Fitting a nanobody to a helical face of a UPF0102 protein

This site poses a mixed chemical problem: a helix displays nonpolar side chains close to arginines and polar loops, and a binder has to accommodate both kinds of surface. The target was UPF0102 protein SAMN02745723_103111 from Enterobacterales. All structures and binding changes here were predicted computationally, and none was confirmed by measurement.

Target sequence: MDTIPSGTTRTGKITSHQVGACYEAIARRYLERSGLRFIDANIKYRGGELDLIMQDSDIWVFVEVRYRRNADYGHAADSVTWHKRQRLLYAAARWLAQRQLCLETTNCRFDVLAITGNQLQWLPNAFSADGST

Starting nanobody: EVQLVESGGGLVQAGGSLRLSCVASGIIVSNRMMAWYRQPPGNERDWVATILTTIPAYADSVKGRFTVSRDNAKNTLYLQMNSLEPEDTATYYCWDPNDQIWGQGTLVTVSS

Here is the predicted structure of the unmutated complex.
């Protein structure tokens, strides 16, 4: 089955980060309404990046924001690859180290927030920082 | 095919208000994320506001002054702009992120 591609492009150019801004803003608002506190966003390091950093009580929550068209891809649910996970772990460790914290001893978790069309799916603890790969 | 048509722009004095409209065809605005962007003269297009279902989000520069909403019966997205400042002068665009379709834009000029 074919996804219908966008048939009309009218004006302007827009960068991928400008596209991502609207999705990340919605993700942040959803998580805030769910009780999490906003800490920071769009943290970039050479070896990885963090989309959204929230706090759930005393737990640091590193949120990966993803957005998809309504196309069905067989790997959407498992889409955080081993390499992407390693880059997220690296970035989180760097961010915590700047605050004198260690990933292995700090109370933290990694969440995914997926937006497809008008559907928003929050996956808490999408992968573990300790003992799993 | 998807088409988005903006209207409601114009010249307004600082402190004034305008309501922009974006009439859609080929999609249903209530069942997807929709956004407003603006392009100030000589600059890049900047994100302004987004709405998904009942969740609105705003750029810091417009928070508290602008409100995004929609009217499902008219398949129309709105941007209510209050307390306008000269820095809000731009061409405003309605955007469908899912199909990556833009409207033609509507010019807003805010005079001091």
């Amino acid at each position: 089955m074919d996804t219908i591609p966008s048939g009309t492009t009218r004006t302007g150019k827009i960068t991928s980060h400008q596209v991502g801004a609207c999705y990340e803003a919605i993700a942040r608002r959803y998580l805030e309404r769910s009780g999490l506190r906003f800490i920071d966003a769009n943290i970039k390091y050479r070896g990885g990046e963090l989309d959204l950093i929230m706090q759930d009580s005393d737990i640091w929550v590193f949120v990966e924001v993803r957005y998809r068209r309504n196309a069905d891809y067989g790997h959407a649910a498992d889409s955080v690859t081993w390499h992407k996970r390693q880059r997220l772990l690296y970035a989180a460790a760097r961010w915590l180290a700047q605050r004198q914290l260690c990933l292995e001893t700090t109370n933290c978790r990694f969440d995914v927030l997926a937006i497809t069309g008008n559907q928003l799916q929050w996956l808490p603890n999408a992968f573990s920082a300790d003992g799993s790969t | 095919e998807v088409q988005l048509v903006e209207s409601g722009g114009g010249l307004v004095q600082a402190g004034g208000s305008l309501r922009l409209s974006c009439v859609a065809s080929g999609i249903i605005v209530s069942n997807r994320m929709m956004a407003w962007y603006r392009q100030p003269p000589g600059n890049e297009r900047d994100w302004v506001a987004t709405i998904l279902t009942t969740i609105p989000a705003y750029a810091d520069s417009v928070k508290g002054r602008f409100t995004v909403s929609r009217d499902n019966a008219k398949n129309t997205l709105y941007l209510q702009m209050n307390s306008l400042e000269p820095e809000d002068t731009a061409t405003y665009y309605c955007w469908d992120p899912n199909d990556q379709i833009w409207g033609q834009g509507t010019l807003v000029t805010v005079s001091s």

Numbering is sequential along each chain, not by an antibody scheme. In the starting model, the nanobody's CDR loops and framework lay against the target helix spanning Gln18 to Arg33.

1. Against the starting design, p.Trp95Tyr likely tied on predicted binding. The CDR3 tryptophan had rested on target Val19 and Cys22, whereas tyrosine only grazed Val19. The larger ring's extra contact apparently counted for little, and the starting design stayed in place.

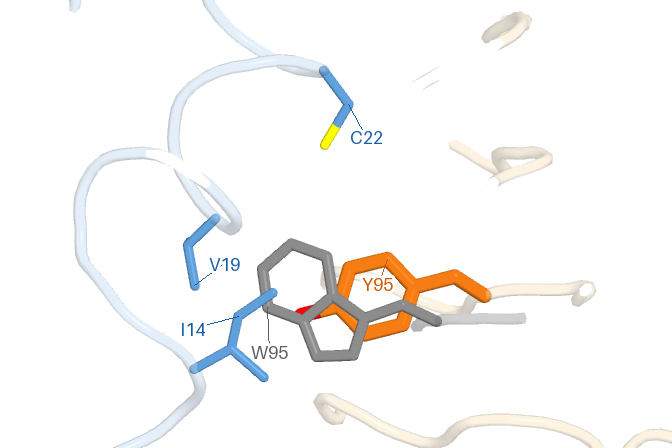
Binder p.Trp95Tyr, with the old side chain gray, the new one orange and target Ile14, Val19 and Cys22 blue. Throughout, dashed lines are the polar contacts of just the one model drawn; only those that persist from model to model count as bonds in the text.

2. The p.Ala57Phe mutant gave a large loss in predicted affinity. Ala57, in CDR2, had set its methyl group against target Ala25, and with phenylalanine the complex could not be modelled reliably. I suspect there was no room for a ring so close to the helix.

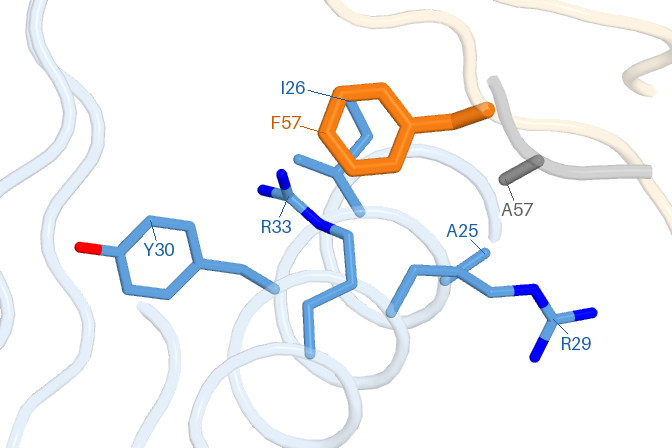
Binder p.Ala57Phe with target Ala25, Ile26, Arg29, Tyr30 and Arg33.

3. With p.Ile101Gln, computed affinity was similar to that of the best design so far. This CDR3 isoleucine had only brushed target Thr9, and glutamine found no lasting partner, suggesting a peripheral position. The substitution was not kept.

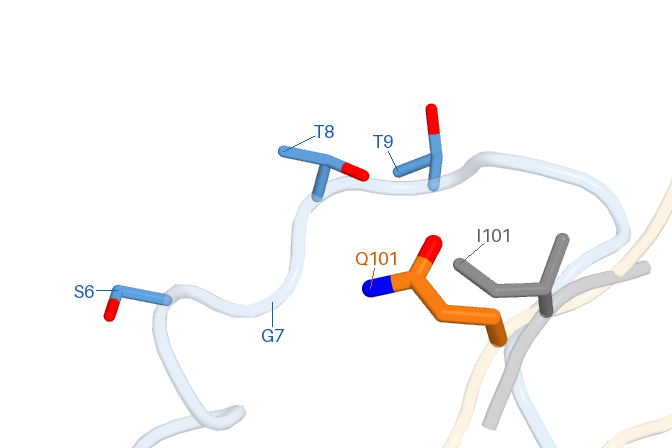
Binder p.Ile101Gln with target Ser6, Gly7, Thr8 and Thr9.

4. My read on p.Ala57Met, from the prediction: probably a large loss in affinity. The CDR2 alanine's fit against target Ala25 gave way to an uncertain binding arrangement. Methionine is more flexible than phenylalanine, but it was presumably still too long for this spot.

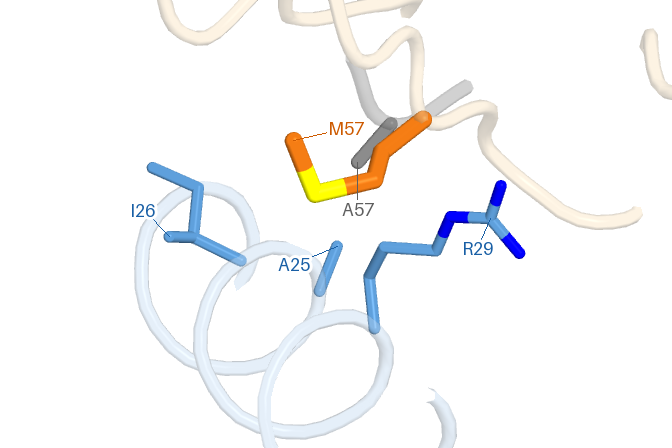
Binder p.Ala57Met with target Ala25, Ile26 and Arg29.

5. For p.Ala57Ser, the modelled strength of binding shrank sharply. Serine kept the contact with target Ala25, hydrogen-bonded to its backbone and reached target Ile26. However, binder Ile55 lost target Ile26, and binder Asn98 lost target Arg69. Burying a hydroxyl means stripping away its water, a cost that the new bond may not have repaid.

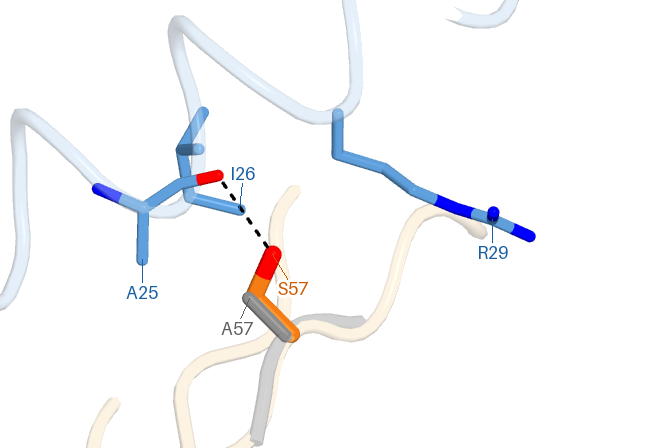
Binder p.Ala57Ser with target Ala25, Ile26 and Arg29.

6. Introduced into CDR1, p.Met33Thr was a predicted setback for binding. Methionine had covered target Cys22, Tyr23, Ile26 and Ile115, while threonine instead hydrogen-bonded to target Gly117 and Asn118. The nanobody shifted, gaining some contacts but losing others, including those of its Ile55 with target Ile26 and its Trp95 with target Cys22. Polar bonds seemed a poor exchange for covering that hydrophobic patch.

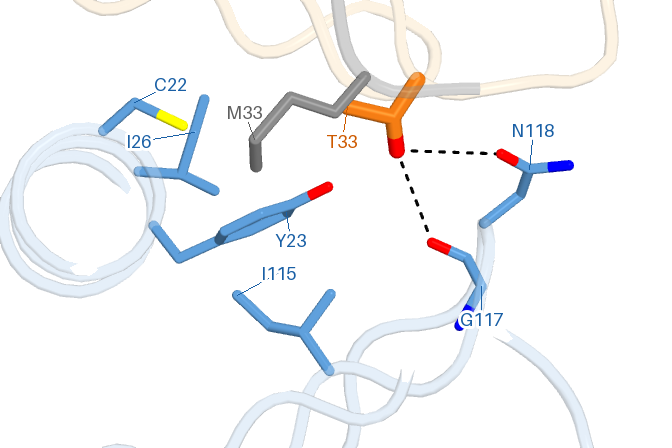
Binder p.Met33Thr with target Cys22, Tyr23, Ile26, Ile115, Gly117 and Asn118.

7. Against the best design so far, p.Thr50Gln likely lost heavily on predicted binding. The CDR2 threonine had sat against target Cys22 and Ile26, and the mutant had no dependable placement. A longer side chain ending in an amide plausibly suited neither the space nor its nonpolar lining.

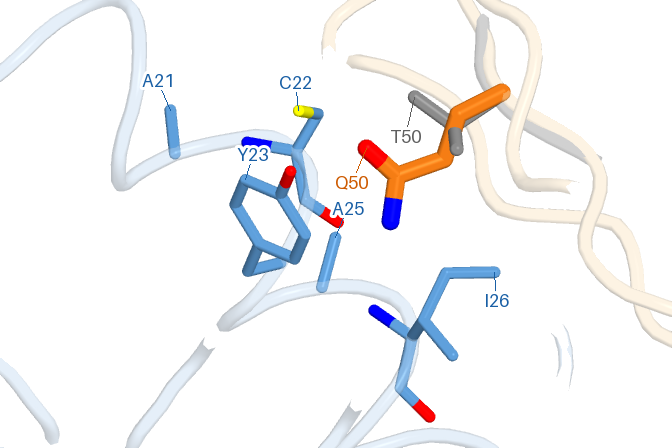
Binder p.Thr50Gln, laid onto the earlier design's pose, with target Cys22, Ala25 and Ile26.

8. The p.Leu52Pro mutant brought a steep drop in predicted affinity. Leucine had linked CDR2 to target Ile26 and Asn118, but no trustworthy complex emerged with proline. Proline has less reach and restricts the backbone, so lost packing or a distorted loop could have been responsible.

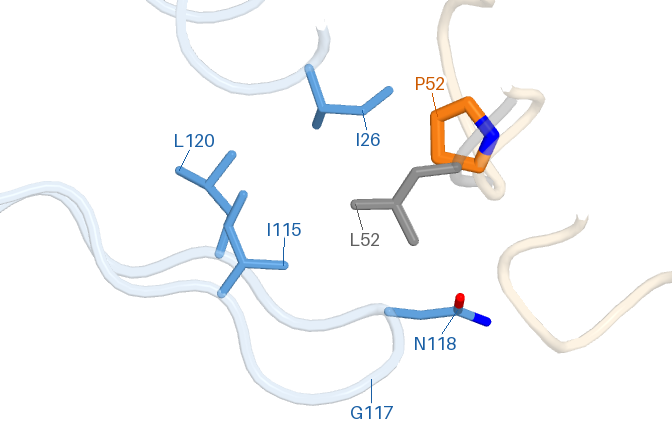
Binder p.Leu52Pro with target Ile26, Ile115, Asn118 and Leu120.

9. With p.Pro97Trp, computed affinity was lower than for the best design so far. The CDR3 proline had leaned on target Tyr23, whereas tryptophan met target Val19 and the nanobody moved. Binder Trp95 lost Val19, binder Met33 lost target Ile26, and binder Tyr37 lost its hydrogen bond to the target Gln18 backbone. The bulky ring appeared to gain its contact at its neighbours' expense.

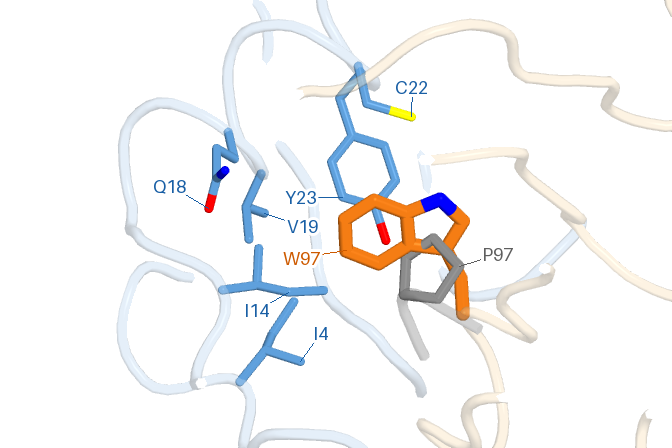
Binder p.Pro97Trp with target Gln18, Val19, Cys22 and Tyr23.

10. My read on p.Ala57Val was a probable loss in modelled affinity. Valine extended this CDR2 contact from target Ala25 to Ile26 and Arg29, but the nanobody shifted and its Ile55 came off Ile26. The penalty was milder than with phenylalanine, methionine or serine, consistent with a position that needed both small size and nonpolar character.

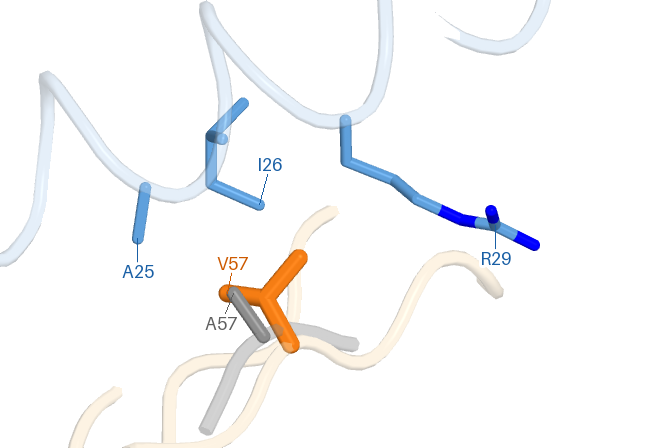
Binder p.Ala57Val with target Ala25, Ile26 and Arg29.

11. For p.Gln100Asp, the predicted strength of binding grew. The CDR3 glutamine had made no stable contact, and aspartate only skimmed target Arg69. So light a touch hardly explained the gain, although a carboxylate could have been attracted to nearby positive charges. This mutant became the best design so far, and Asp100 was carried forward.

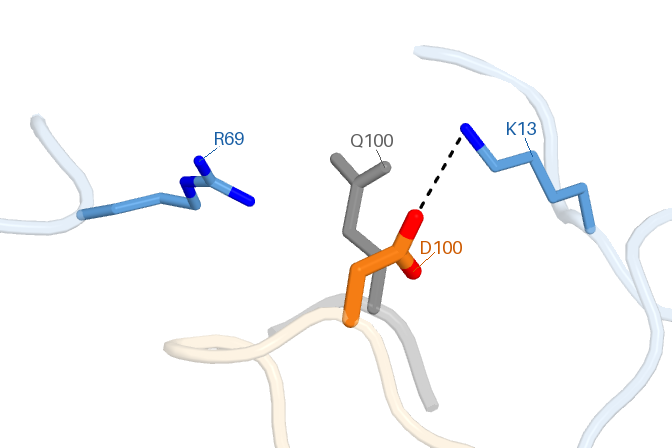
Binder p.Gln100Asp with target Lys13 and Arg69.

12. Introduced into the Asp100 design, p.Thr54Ala was neutral for computed binding. Both residues hydrogen-bonded to target Arg33 through the CDR2 backbone, which probably explains why trimming the side chain mattered little. Threonine was retained.

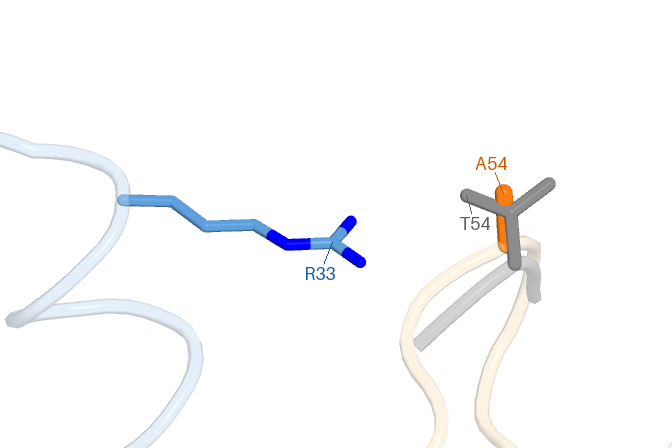
Binder p.Thr54Ala with target Arg33.

13. Against the best design so far, p.Leu52Gln likely lost on predicted binding. Glutamine kept the CDR2 contact with target Ile26 and replaced packing against target Asn118 with a hydrogen bond to its backbone. Some packing was added elsewhere, while binder Arg45 approached the similarly charged target Lys13. My inference is that leucine's nonpolar surface was worth more than the new bond.

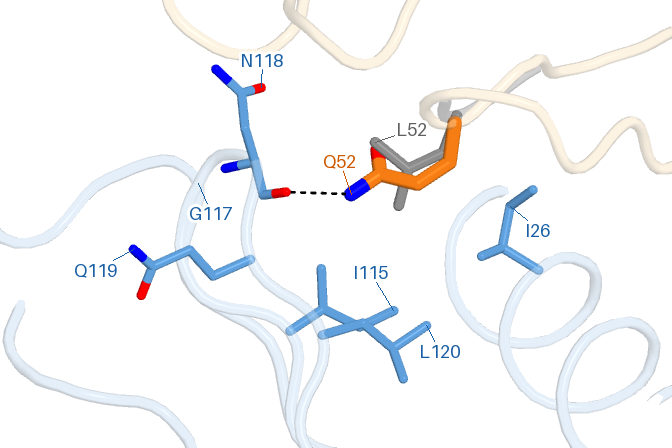
Binder p.Leu52Gln with target Ile26, Ile115, Asn118 and Leu120.

14. The p.Thr50Tyr mutant produced a large loss in predicted affinity. Where threonine had tucked against target Cys22 and Ile26, tyrosine left the binding geometry unresolved. Together with the glutamine result, this suggested that CDR2 had little spare room here.

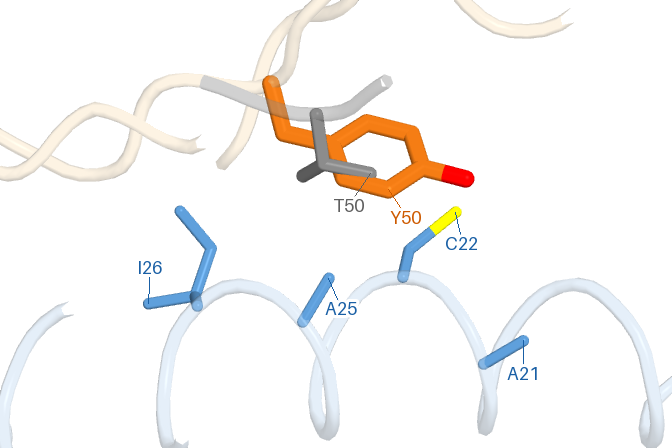
Binder p.Thr50Tyr with target Ala21, Cys22, Ala25 and Ile26.

15. With p.Met33Phe, computed affinity was higher than for the best design so far. In that design, the CDR1 methionine had touched only target Tyr23 and Ile26. Phenylalanine also covered target Cys22 and Ile115, and its backbone hydrogen-bonded to target Asn118 as binder Asn31 lost such a bond. Binder Arg32 settled against Asn118, and binder Arg45 against target Lys13 despite their like charges. The rigid ring probably filled the hydrophobic patch better, and Phe33 was carried forward with Asp100.

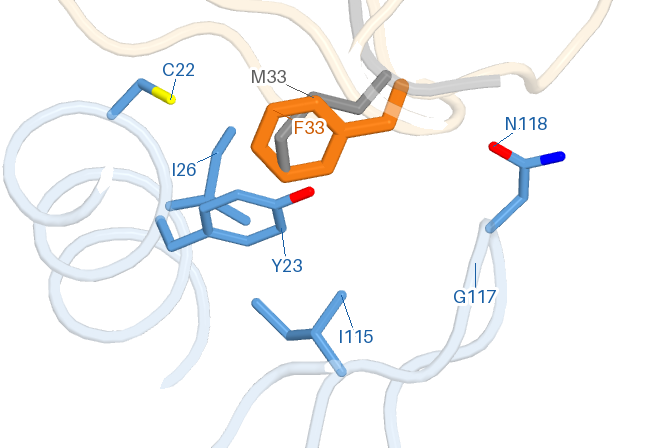
Binder p.Met33Phe with target Cys22, Tyr23, Ile26, Ile115 and Asn118.

16. My read on p.Leu52Asp, from the prediction: probably a severe loss in affinity. The CDR2 leucine had nestled among target Ile26, Asn118 and Leu120, and the mutant could not be placed with confidence. Burying a charge between those hydrophobic side chains was likely costly, so leucine stayed.

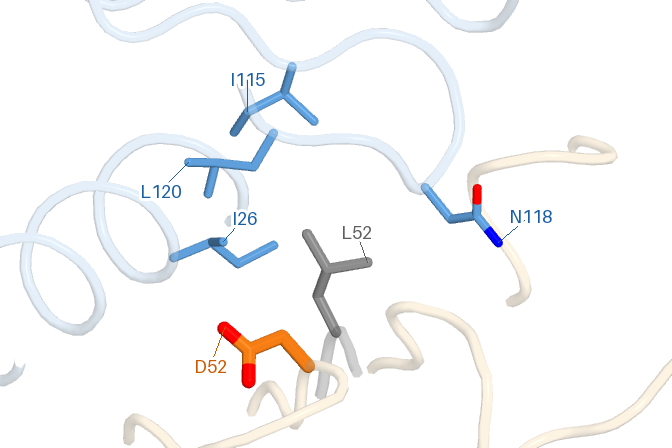
Binder p.Leu52Asp with target Ile26, Ile115, Asn118 and Leu120.

The best design overall was p.Met33Phe + p.Gln100Asp, predicted to bind far better than the start, with a confidently modelled interface.

Final sequence: EVQLVESGGGLVQAGGSLRLSCVASGIIVSNRFMAWYRQPPGNERDWVATILTTIPAYADSVKGRFTVSRDNAKNTLYLQMNSLEPEDTATYYCWDPNDDIWGQGTLVTVSS

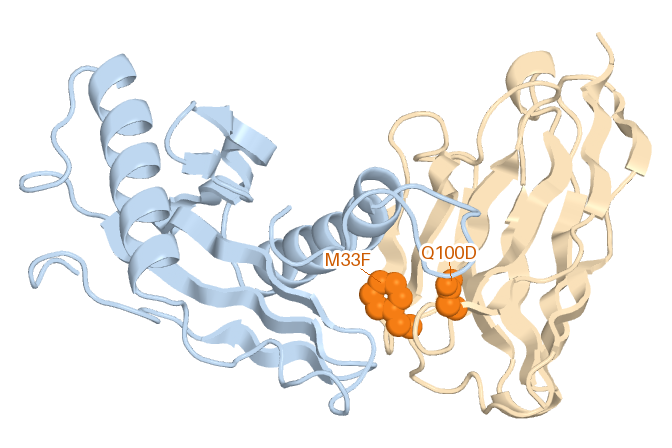
The final complex, with the target pale blue, the binder pale orange and the side chains from p.Met33Phe + p.Gln100Asp as orange spheres.

The predictions favored close nonpolar packing around target Cys22, Tyr23, Ala25 and Ile26. On the binder, that meant a large hydrophobic residue at 33, with phenylalanine the best tried, plus compact threonine at 50, leucine at 52 and alanine at 57. Proline was preferred to tryptophan at 97. Binder Tyr37, Trp47, Ile55 and Trp102 also lined the interface, but their preferences went untested.

At the edge, the predictions favored aspartate at binder position 100, which in the final model hydrogen-bonded to the backbone of target Arg10. Binder positions 54, 95 and 101 each tolerated the one substitution tried. The changes to avoid, by these predictions, were extra bulk at 50, 57 or 97, proline at 52, and polar replacements at 33, 52 or 57, even those that added a hydrogen bond.